The binder covers a patch of riboflavin kinase from Sulfurimonas sp. made up of a helix, neighbouring strands and the loops around them. This surface mixes hydrophobic side chains with charged ones. The structures and binding effects described here come from computation, and none is an experimental finding.

Target sequence: MFDGEVVIVDEVKHKDISVHSHKIREQLKCGDIKTANEFLGHNYTIEGKIVKGQGIGKKELVATINIEAKEFLVPKEGVYTTLTRIDDEEHFHPSVSFVGHRETTDGSFAIESHILDGEVLCVNKADIRFVSYIRENEKFDSLESLKKAIKSDIAKASKELKFLQL

Starting binder, a 66-residue minibinder: SNSSRMKARAFLSMIFRPHGPNFTREELRSVFRDFMEEFGDDDPEDEEEEEAAFEEFLDIAEELRR

The predicted pose of the binder on its target:
């Protein structure tokens, strides 16, 4: 067992926790969250500032959270089962998160968390805890294939998070 | 149940992701019909009421994309 969380999360200058950090970084970049979490002894968690409103009319009540996590290593692009904590709350919400570049001409990198158990209020920052990798990001040929994939993503995340029980 | 309603909300947010694909009006109506089947309290009584409900849904979809 190693004490790797501090090395990954803090982006600590000149901390010399070499081998475990390297293995964890490699696994995160490969999308092998399960193995990374085993090395860490807990789920890899990133913290980020909430950026811009997410399509809900009122800023305080949202179902989708975008964050910037400049101080954390972001894992392989794809769709993930996640747990999301808002601001100073103590519990984590079940969620499905998208990691990847936006499809717009902006092309910016995005981390989006879609809350499964309702809407959240007074959003300033969020912690995203990575549980498992679901699939790669995909451009869909049709609305039907998109709907099917999203339903599958939600079903997989819900089943997995039910077994974790908080 | 609240769980089904919450999952339908997540479904809509993932369909209408910020910076996701754009949809035609007919595709939006397809999502609207799925949503109404899952969450509709009452069926619209006529075409005018149904169209009003669809316009309200379009506002929701626009909000989710922001």
């Amino acid at each position: 067992m190693f004490d790797g969380e501090v090395v990954i999360v803090d982006e600590v200058k000149h901390k010399d926790i070499s081998v475990h950090s390297h293995k964890i970084r490699e696994q995160l970049k490969c999308g092998d969250i399960k193995t990374a979490n085993e090395f860490l002894g807990h789920n890899y968690t990133i913290e980020g500032k909430i950026v811009k409103g997410q399509g809900i009319g009122k800023k305080e009540l949202v179902a989708t959270i975008n964050i910037e996590a400049k101080e954390f290593l972001v894992p392989k692009e794809g769709v993930y089962t996640t747990l999301t904590r808002i601001d100073d709350e103590e519990h984590f919400h079940p969620s499905v998160s998208f990691v990847g570049h936006r499809e717009t001409t902006d092309g910016s990198f995005a981390i989006e968390s879609h809350i499964l158990d309702g809407e959240v209020l007074c959003v300033n920052k969020a912690d995203i805890r990575f549980v498992s990798y679901i699939r790669e990001n995909e451009k869909f040929d049709s609305l039907e294939s998109l709907k099917k994939a999203i339903k599958s993503d939600i079903a997989k995340a819900s089943k997995e998070l039910k077994f974790l029980q908080l | 149940s609240n769980s089904s309603r919450m999952k339908a909300r997540a479904f809509l947010s993932m369909i209408f992701r910020p910076h996701g694909p754009n949809f035609t009006r007919e595709e939006l109506r397809s999502v609207f019909r799925d949503f109404m089947e899952e969450f509709g309290d009452d069926d619209p009584e006529d075409e005018e009421e149904e169209e009003a409900a669809f316009e309200e849904f379009l506002d929701i979809a626009e909000e989710l994309r922001r």

At the start, the binder's first helix lies across target Val96, His114, Leu116, Ile150 and Ile154, while its second meets target Leu143 and Lys147. Each candidate makes swaps in the running best binder and is compared with it. Residues belong to the binder unless marked as the target's.

## Candidate 1

What happens with Ala10 to Leu in the first helix and Glu27 to Pro in the second?

Result: A large predicted loss, so the starting design stays. Ala10 sat against target Leu116 and Glu27 against target Leu143, but the candidate has no reliable placement. Leucine may crowd a tight spot, or proline, which lacks a backbone NH, may disrupt its helix.

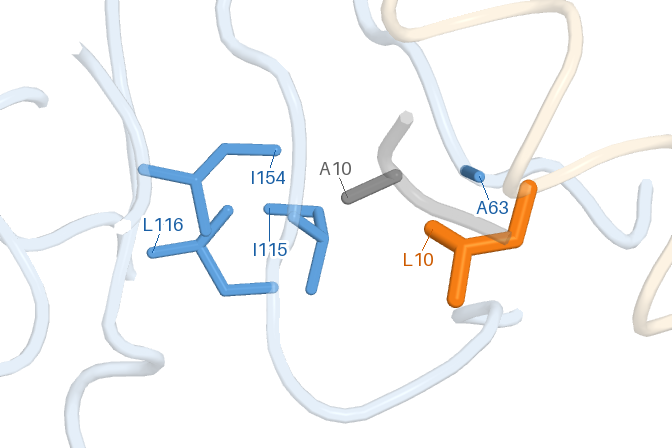
Ala10 to Leu near target Ala63, Leu116 and Ile154, with the old side chain gray, the new one orange and target residues blue. Here and below, any dashes link polar atoms that lie close in one sampled model; only those that persist from model to model count as bonds in the text.

## Candidate 2

What does Glu63 to Arg do in the third helix?

Result: It ranks better and becomes the running best. Glu63 had no consistent target contact, and arginine only grazes target Gly57, while Met6 loses touch with target Gly118. These contacts do not explain the gain, though the charge reversal may help at longer range.

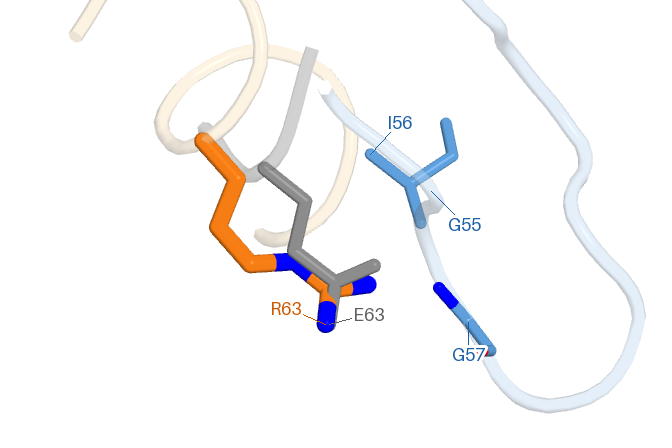
Glu63 to Arg near target Gly55, Ile56 and Gly57.

## Candidate 3

How do Leu12 to Gln in the first helix and Leu64 to Val in the third fare?

Result: The candidate ranks far worse and is dropped. Leu64 rested on target Ile56, Leu12 had no regular target partner, and the new binding position is uncertain. Shortening one leucine may remove useful packing, while making the other polar may loosen the binder's own fold.

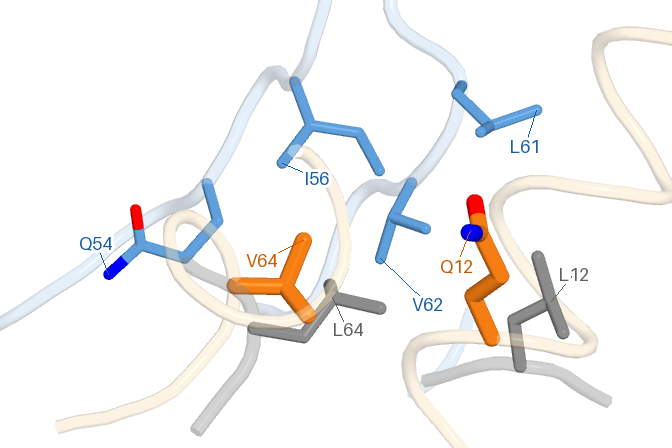
Leu64 to Val and Leu12 to Gln, overlaid on the earlier pose, near target Ile56, Leu61 and Val62.

## Candidate 4

What follows from Met6 to Asp and His19 to Arg, both in the first helix?

Result: A predicted gain, and both swaps carry forward. Asp6 keeps methionine's contact with target Asp117 and adds target Gly118. His19 lay against target Thr104, whereas Arg19 brushes target Leu143 and Leu146.

The binder also shifts. Phe11 trades target Lys147 for Ile154, Arg17 packs against target Glu112, Pro18 reaches target Phe140, and Phe23 leaves target Leu146. The new seating may matter more than either side chain.

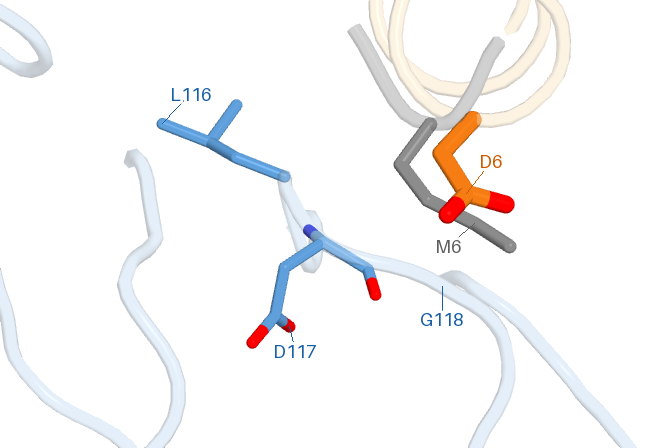
Met6 to Asp beside target Leu116, Asp117 and Gly118.

## Candidate 5

What about Lys7 to Leu and Pro18 to Ile in the first helix?

Result: This pair is predicted to bind more tightly and is kept. Lys7 skimmed target Leu116, and leucine lightly touches target Ile154 and Ser158 as well. Ile18 retains proline's contacts with target Phe140 and Leu146, adding target Phe98 and a backbone hydrogen bond to target Thr104.

Both side chains plausibly suit these hydrophobic surroundings, though their shares cannot be separated. Elsewhere, Arg17 gains target His114 but nears the like-charged target Arg102, and Ile15 loses target Lys147.

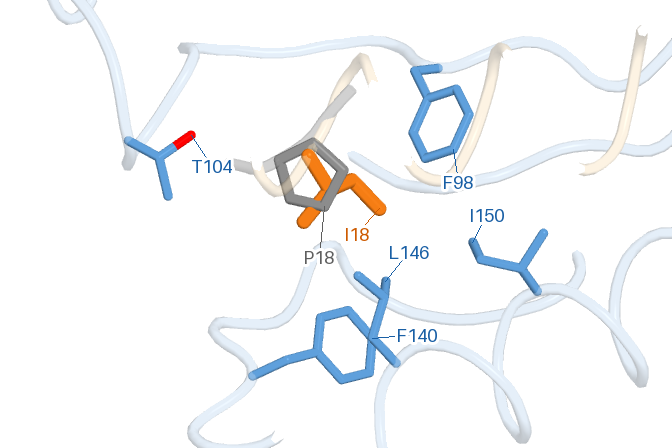
Pro18 to Ile among target Phe98, Thr104, Phe140 and Leu146.

## Candidate 6

How does the second helix take Val31 to Leu and Asp34 to Thr?

Result: The candidate ranks better and takes over as the running best. Leu31 covers target Leu143 and Lys147, as valine did. Asp34 formed salt bridges with target Lys147 and Lys151 but sat near the negative target Glu144. Thr34 packs against both lysines and hydrogen-bonds to target Lys147, perhaps preserving a polar link without the repulsion.

Leu7 also settles onto target Leu116, Ile15 regains target Lys147 and Glu38 reaches target Ala155, while Arg17 leaves target His114.

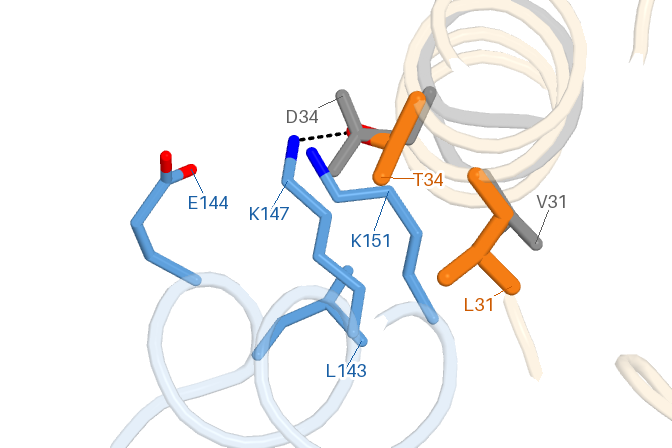
Asp34 to Thr and Val31 to Leu near target Leu143, Glu144, Lys147 and Lys151.

## Candidate 7

What comes of Leu7 to Ala with Thr34 to Val?

Result: The pair ranks far worse and is discarded. No dependable pose emerges. Alanine may be too short to replace leucine against target Leu116, and valine, though shaped like threonine, lacks the hydroxyl for a hydrogen bond to target Lys147. Either could be responsible.

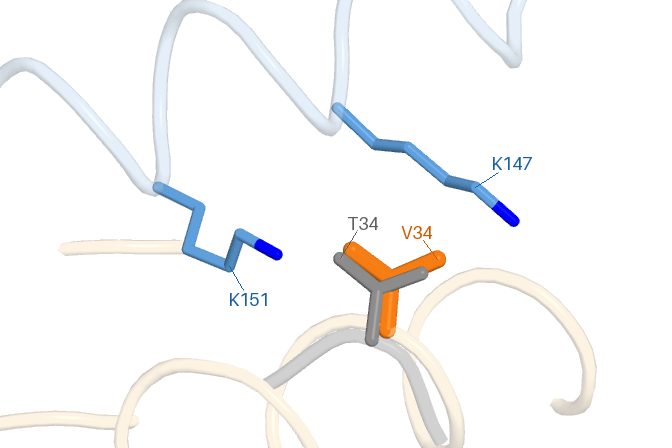
Thr34 to Val, overlaid on the earlier pose, beside target Lys147 and Lys151.

## Candidate 8

How does Ala10 to Leu fare alongside Arg19 to Phe?

Result: A large predicted loss leaves the running best unchanged. Ala10 touched target Leu116 and Arg19 lay on target Leu146, but the candidate cannot be placed with confidence. Leu10 also appeared in candidate 1, which suggests limited room there, though neither candidate isolates it.

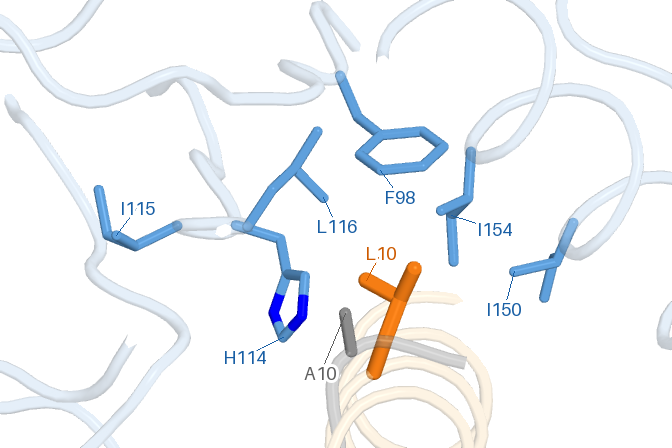
Ala10 to Leu among target Phe98, His114, Leu116 and Ile154.

## Candidate 9

What does Arg17 to Tyr do in the first helix?

Result: It ranks about the same and is not kept. Tyrosine preserves packing on target Phe98 and Glu112 and adds target His114. The salt bridge to target Glu112 disappears, but so does the like-charge approach to target Arg102, so the effects may cancel.

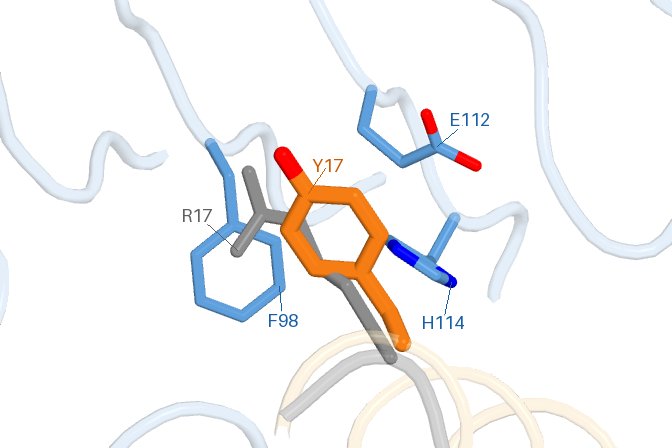
Arg17 to Tyr beside target Phe98, Glu112 and His114.

## Candidate 10

What happens with Leu7 to Gln and Arg19 to Leu?

Result: The candidate is predicted to bind much more weakly and is set aside. The old residues met target Leu116 and Leu146 respectively, and the new pose is uncertain. Polar glutamine may suit the first contact less well, or losing arginine's length and charge may unsettle the second.

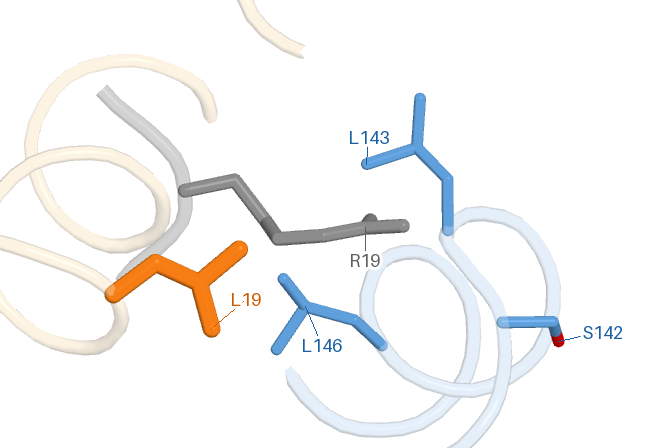
Arg19 to Leu near target Ser142, Leu143 and Leu146.

## Candidate 11

How do Phe11 to Lys and Ile15 to Val fare in the first helix?

Result: They rank far worse and are dropped. Phe11 covered target Ile150, Lys151 and Ile154, and Ile15 covered target Leu146, Lys147 and Ile150. No trustworthy pose remains. Lysine probably fits badly, bringing a positive charge onto hydrophobic surface beside target Lys151, while valine offers less bulk.

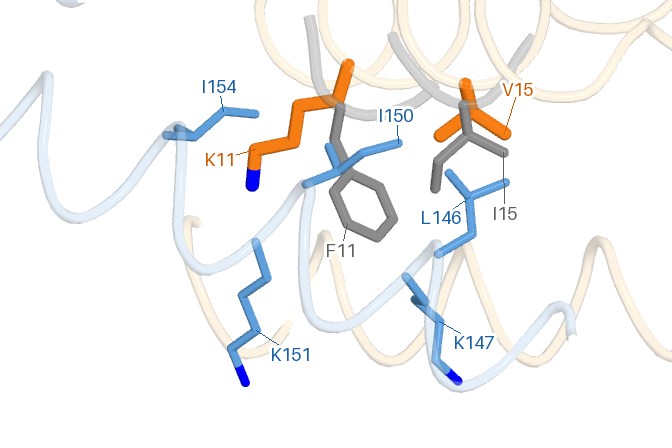
Phe11 to Lys and Ile15 to Val facing target Leu146, Ile150, Lys151 and Ile154.

## Candidate 12

What follows from Ser13 to Ala and Ile18 to Ala?

Result: There is no clear predicted change, and the running best stays. Ala13 loses serine's hydrogen bond to target His114, only grazing it and target Ala63. Ala18 keeps target Leu146 but loses target Phe140. New links may compensate: Asp6 and Arg9 hydrogen-bond to the backbone of target Gly118, and Arg63 forms a salt bridge with target Glu119.

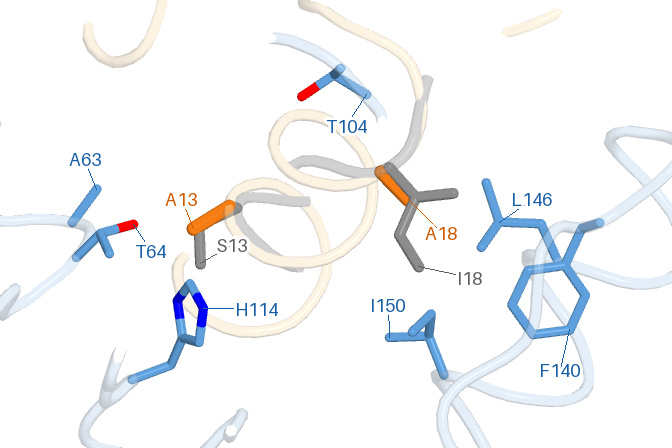
Ile18 to Ala and Ser13 to Ala near target Ala63, His114, Phe140 and Leu146.

## Candidate 13

What about Arg17 to Phe with Glu38 to Asp in the second helix?

Result: The pair ranks level with the running best and is not adopted. Like tyrosine, Phe17 gives up arginine's charge interactions and lies on target Phe98, Glu112 and His114. The shorter Asp38 loses target Ala155 but adds a salt bridge to its neighbour, target Lys151. Phe11 also picks up target Lys147. These exchanges appear to balance.

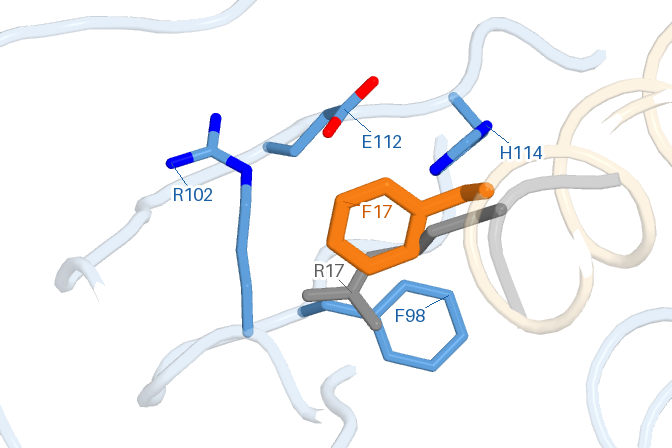
Arg17 to Phe near target Phe98, Arg102, Glu112 and His114.

## Candidate 14

What does Arg9 to Met do in the first helix?

Result: The ranking is essentially unchanged, so Arg9 stays. Both side chains lie against target Ala63 and Glu119, suggesting that a long, flexible chain serves here without a charge. Elsewhere, Arg17 gains target His114 and Arg63 pairs with target Glu119.

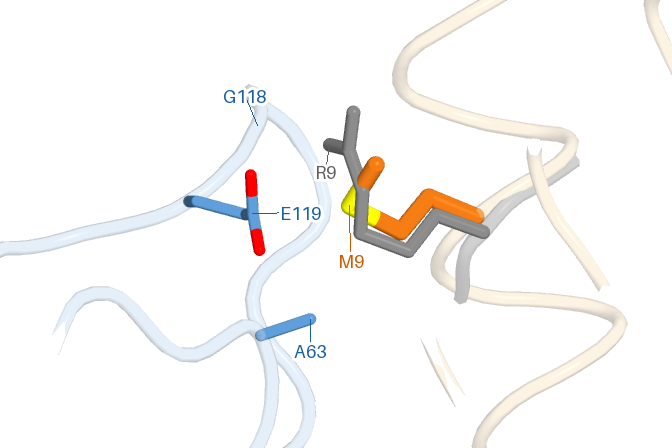
Arg9 to Met beside target Ala63, Gly118 and Glu119.

## Candidate 15

How do Ile18 to Leu and Leu31 to Met fare?

Result: Predicted binding is about the same, and neither is kept. Leu18 meets target Phe140 and Leu146 just as isoleucine did. Met31 retains target Leu143 but loses target Lys147, which gains packing from Phe11 and a backbone hydrogen bond with Ser30. Both sites seem to tolerate similar hydrophobic side chains.

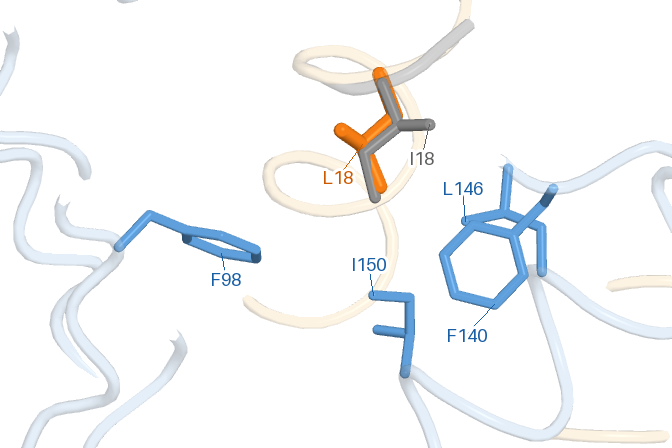
Ile18 to Leu among target Phe98, Phe140, Leu146 and Ile150.

## Candidate 16

What comes of Arg19 to Tyr with Leu31 to Gln?

Result: A large predicted loss, and both are discarded. Tyr19 leaves arginine's partner, target Leu146, to pack on target Leu143 and hydrogen-bond to its backbone. Gln31 keeps target Lys147 but loses target Leu143, as does Glu27, and Leu7 comes off target Leu116. The new hydrogen bond apparently cannot offset the lost packing.

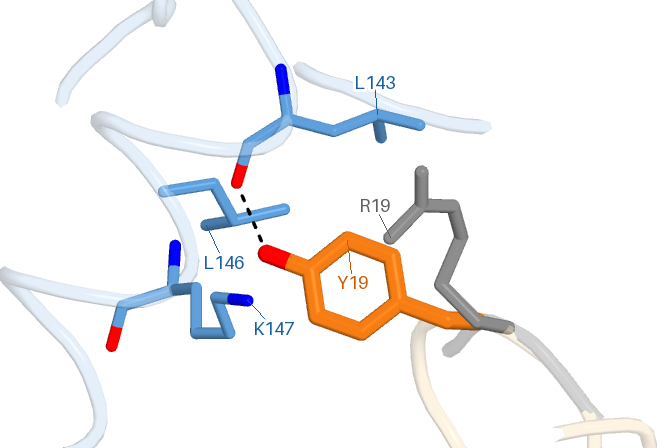
Arg19 to Tyr, with the old binder overlaid on the new pose, near target Leu143, Leu146 and Lys147.

## Candidate 17

What happens when Ile15 to Val joins Arg17 to Tyr?

Result: The candidate ranks about the same, and the running best holds. Val15 keeps target Ile150 but loses target Leu146 and Lys147, while Tyr17 behaves as in candidate 9. Since valine is tolerated here, Lys11 is the likelier cause of the loss in candidate 11.

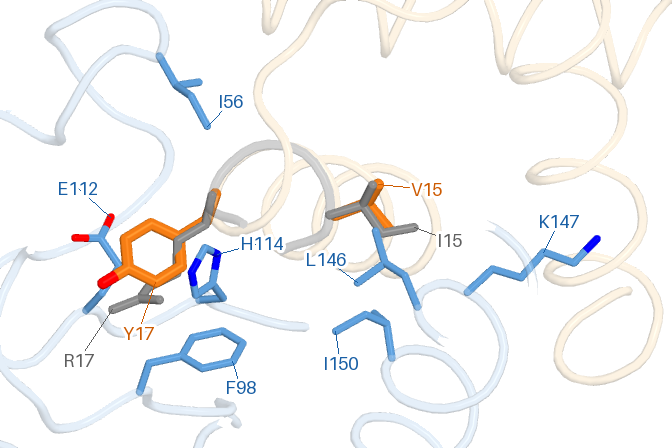
Arg17 to Tyr and Ile15 to Val near target Phe98, Glu112, His114 and Ile150.

## Candidate 18

How does the second helix take Glu27 to Arg and Glu38 to Tyr?

Result: The pair ranks far worse and is dropped. The binder adopts a different pose, in which Arg27 has no lasting contact to replace glutamate's with target Leu143. Tyr38 leaves target Lys151 and Ala155 for target His114, Leu116 and Ile154, hydrogen-bonding to target His114 and the backbone of target Ile115. It may be competing for surface that the first helix occupied.

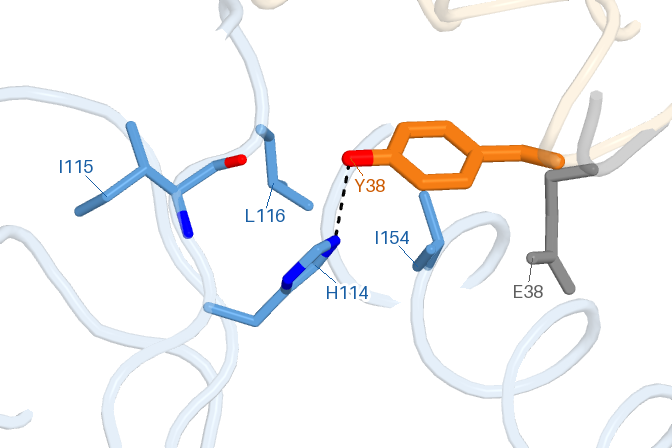
Glu38 to Tyr, with the old binder overlaid on the new pose, near target His114, Ile115, Leu116 and Ile154.

## Candidate 19

What do Asn2 to Arg and Arg66 to Gln do at the binder's ends?

Result: The ranking hardly moves, and neither is kept. Neither old residue holds a target contact, nor does Arg2, and Gln66 merely brushes target Gly57. The ends seem too peripheral to matter much.

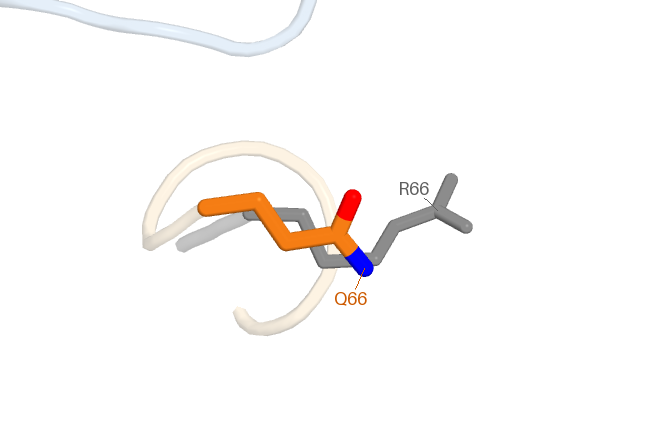
Arg66 to Gln, with no target residue close enough to be drawn.

## The overall best

Candidate 6 is the best design. It ranks far better than the start, and its interface is predicted with confidence. It carries Met6 to Asp, Lys7 to Leu, Pro18 to Ile, His19 to Arg, Val31 to Leu, Asp34 to Thr and Glu63 to Arg.

Final binder: SNSSRDLARAFLSMIFRIRGPNFTREELRSLFRTFMEEFGDDDPEDEEEEEAAFEEFLDIAERLRR

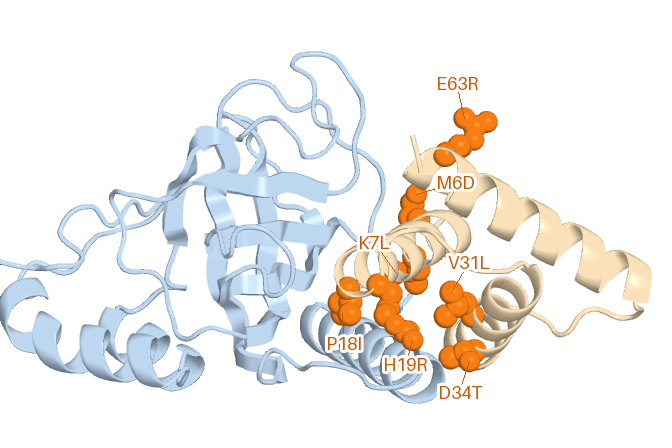
The whole final complex, with the target pale blue, the binder pale orange and side chains that differ from the start as orange spheres.

## What this target wants

The predictions favor a hydrophobic face on the first helix. Leu7 and the small Ala10 meet target Leu116, while Phe11, Ile15 and the never-swapped Met14 surround target Ile150. Along the target's helix, they favor Arg19 by target Leu146, leucine or methionine at 31 on target Leu143, Thr34 between target Lys147 and Lys151, and an acidic residue at 38. Arginine outranks glutamate at 63, for unclear reasons.

There is latitude elsewhere: position 9 accepts methionine, 13 alanine, 15 valine, 17 an aromatic ring, and 18 leucine or alanine.

The predictions argue against bulk at 10, a charge at 11, alanine or glutamine at 7, and phenylalanine, leucine or tyrosine at 19. Proline or arginine at 27, glutamine at 12 or 31, valine at 34 or 64, and tyrosine at 38 also accompany large predicted losses. All these warnings come from paired swaps, so the blame on any single residue remains an inference.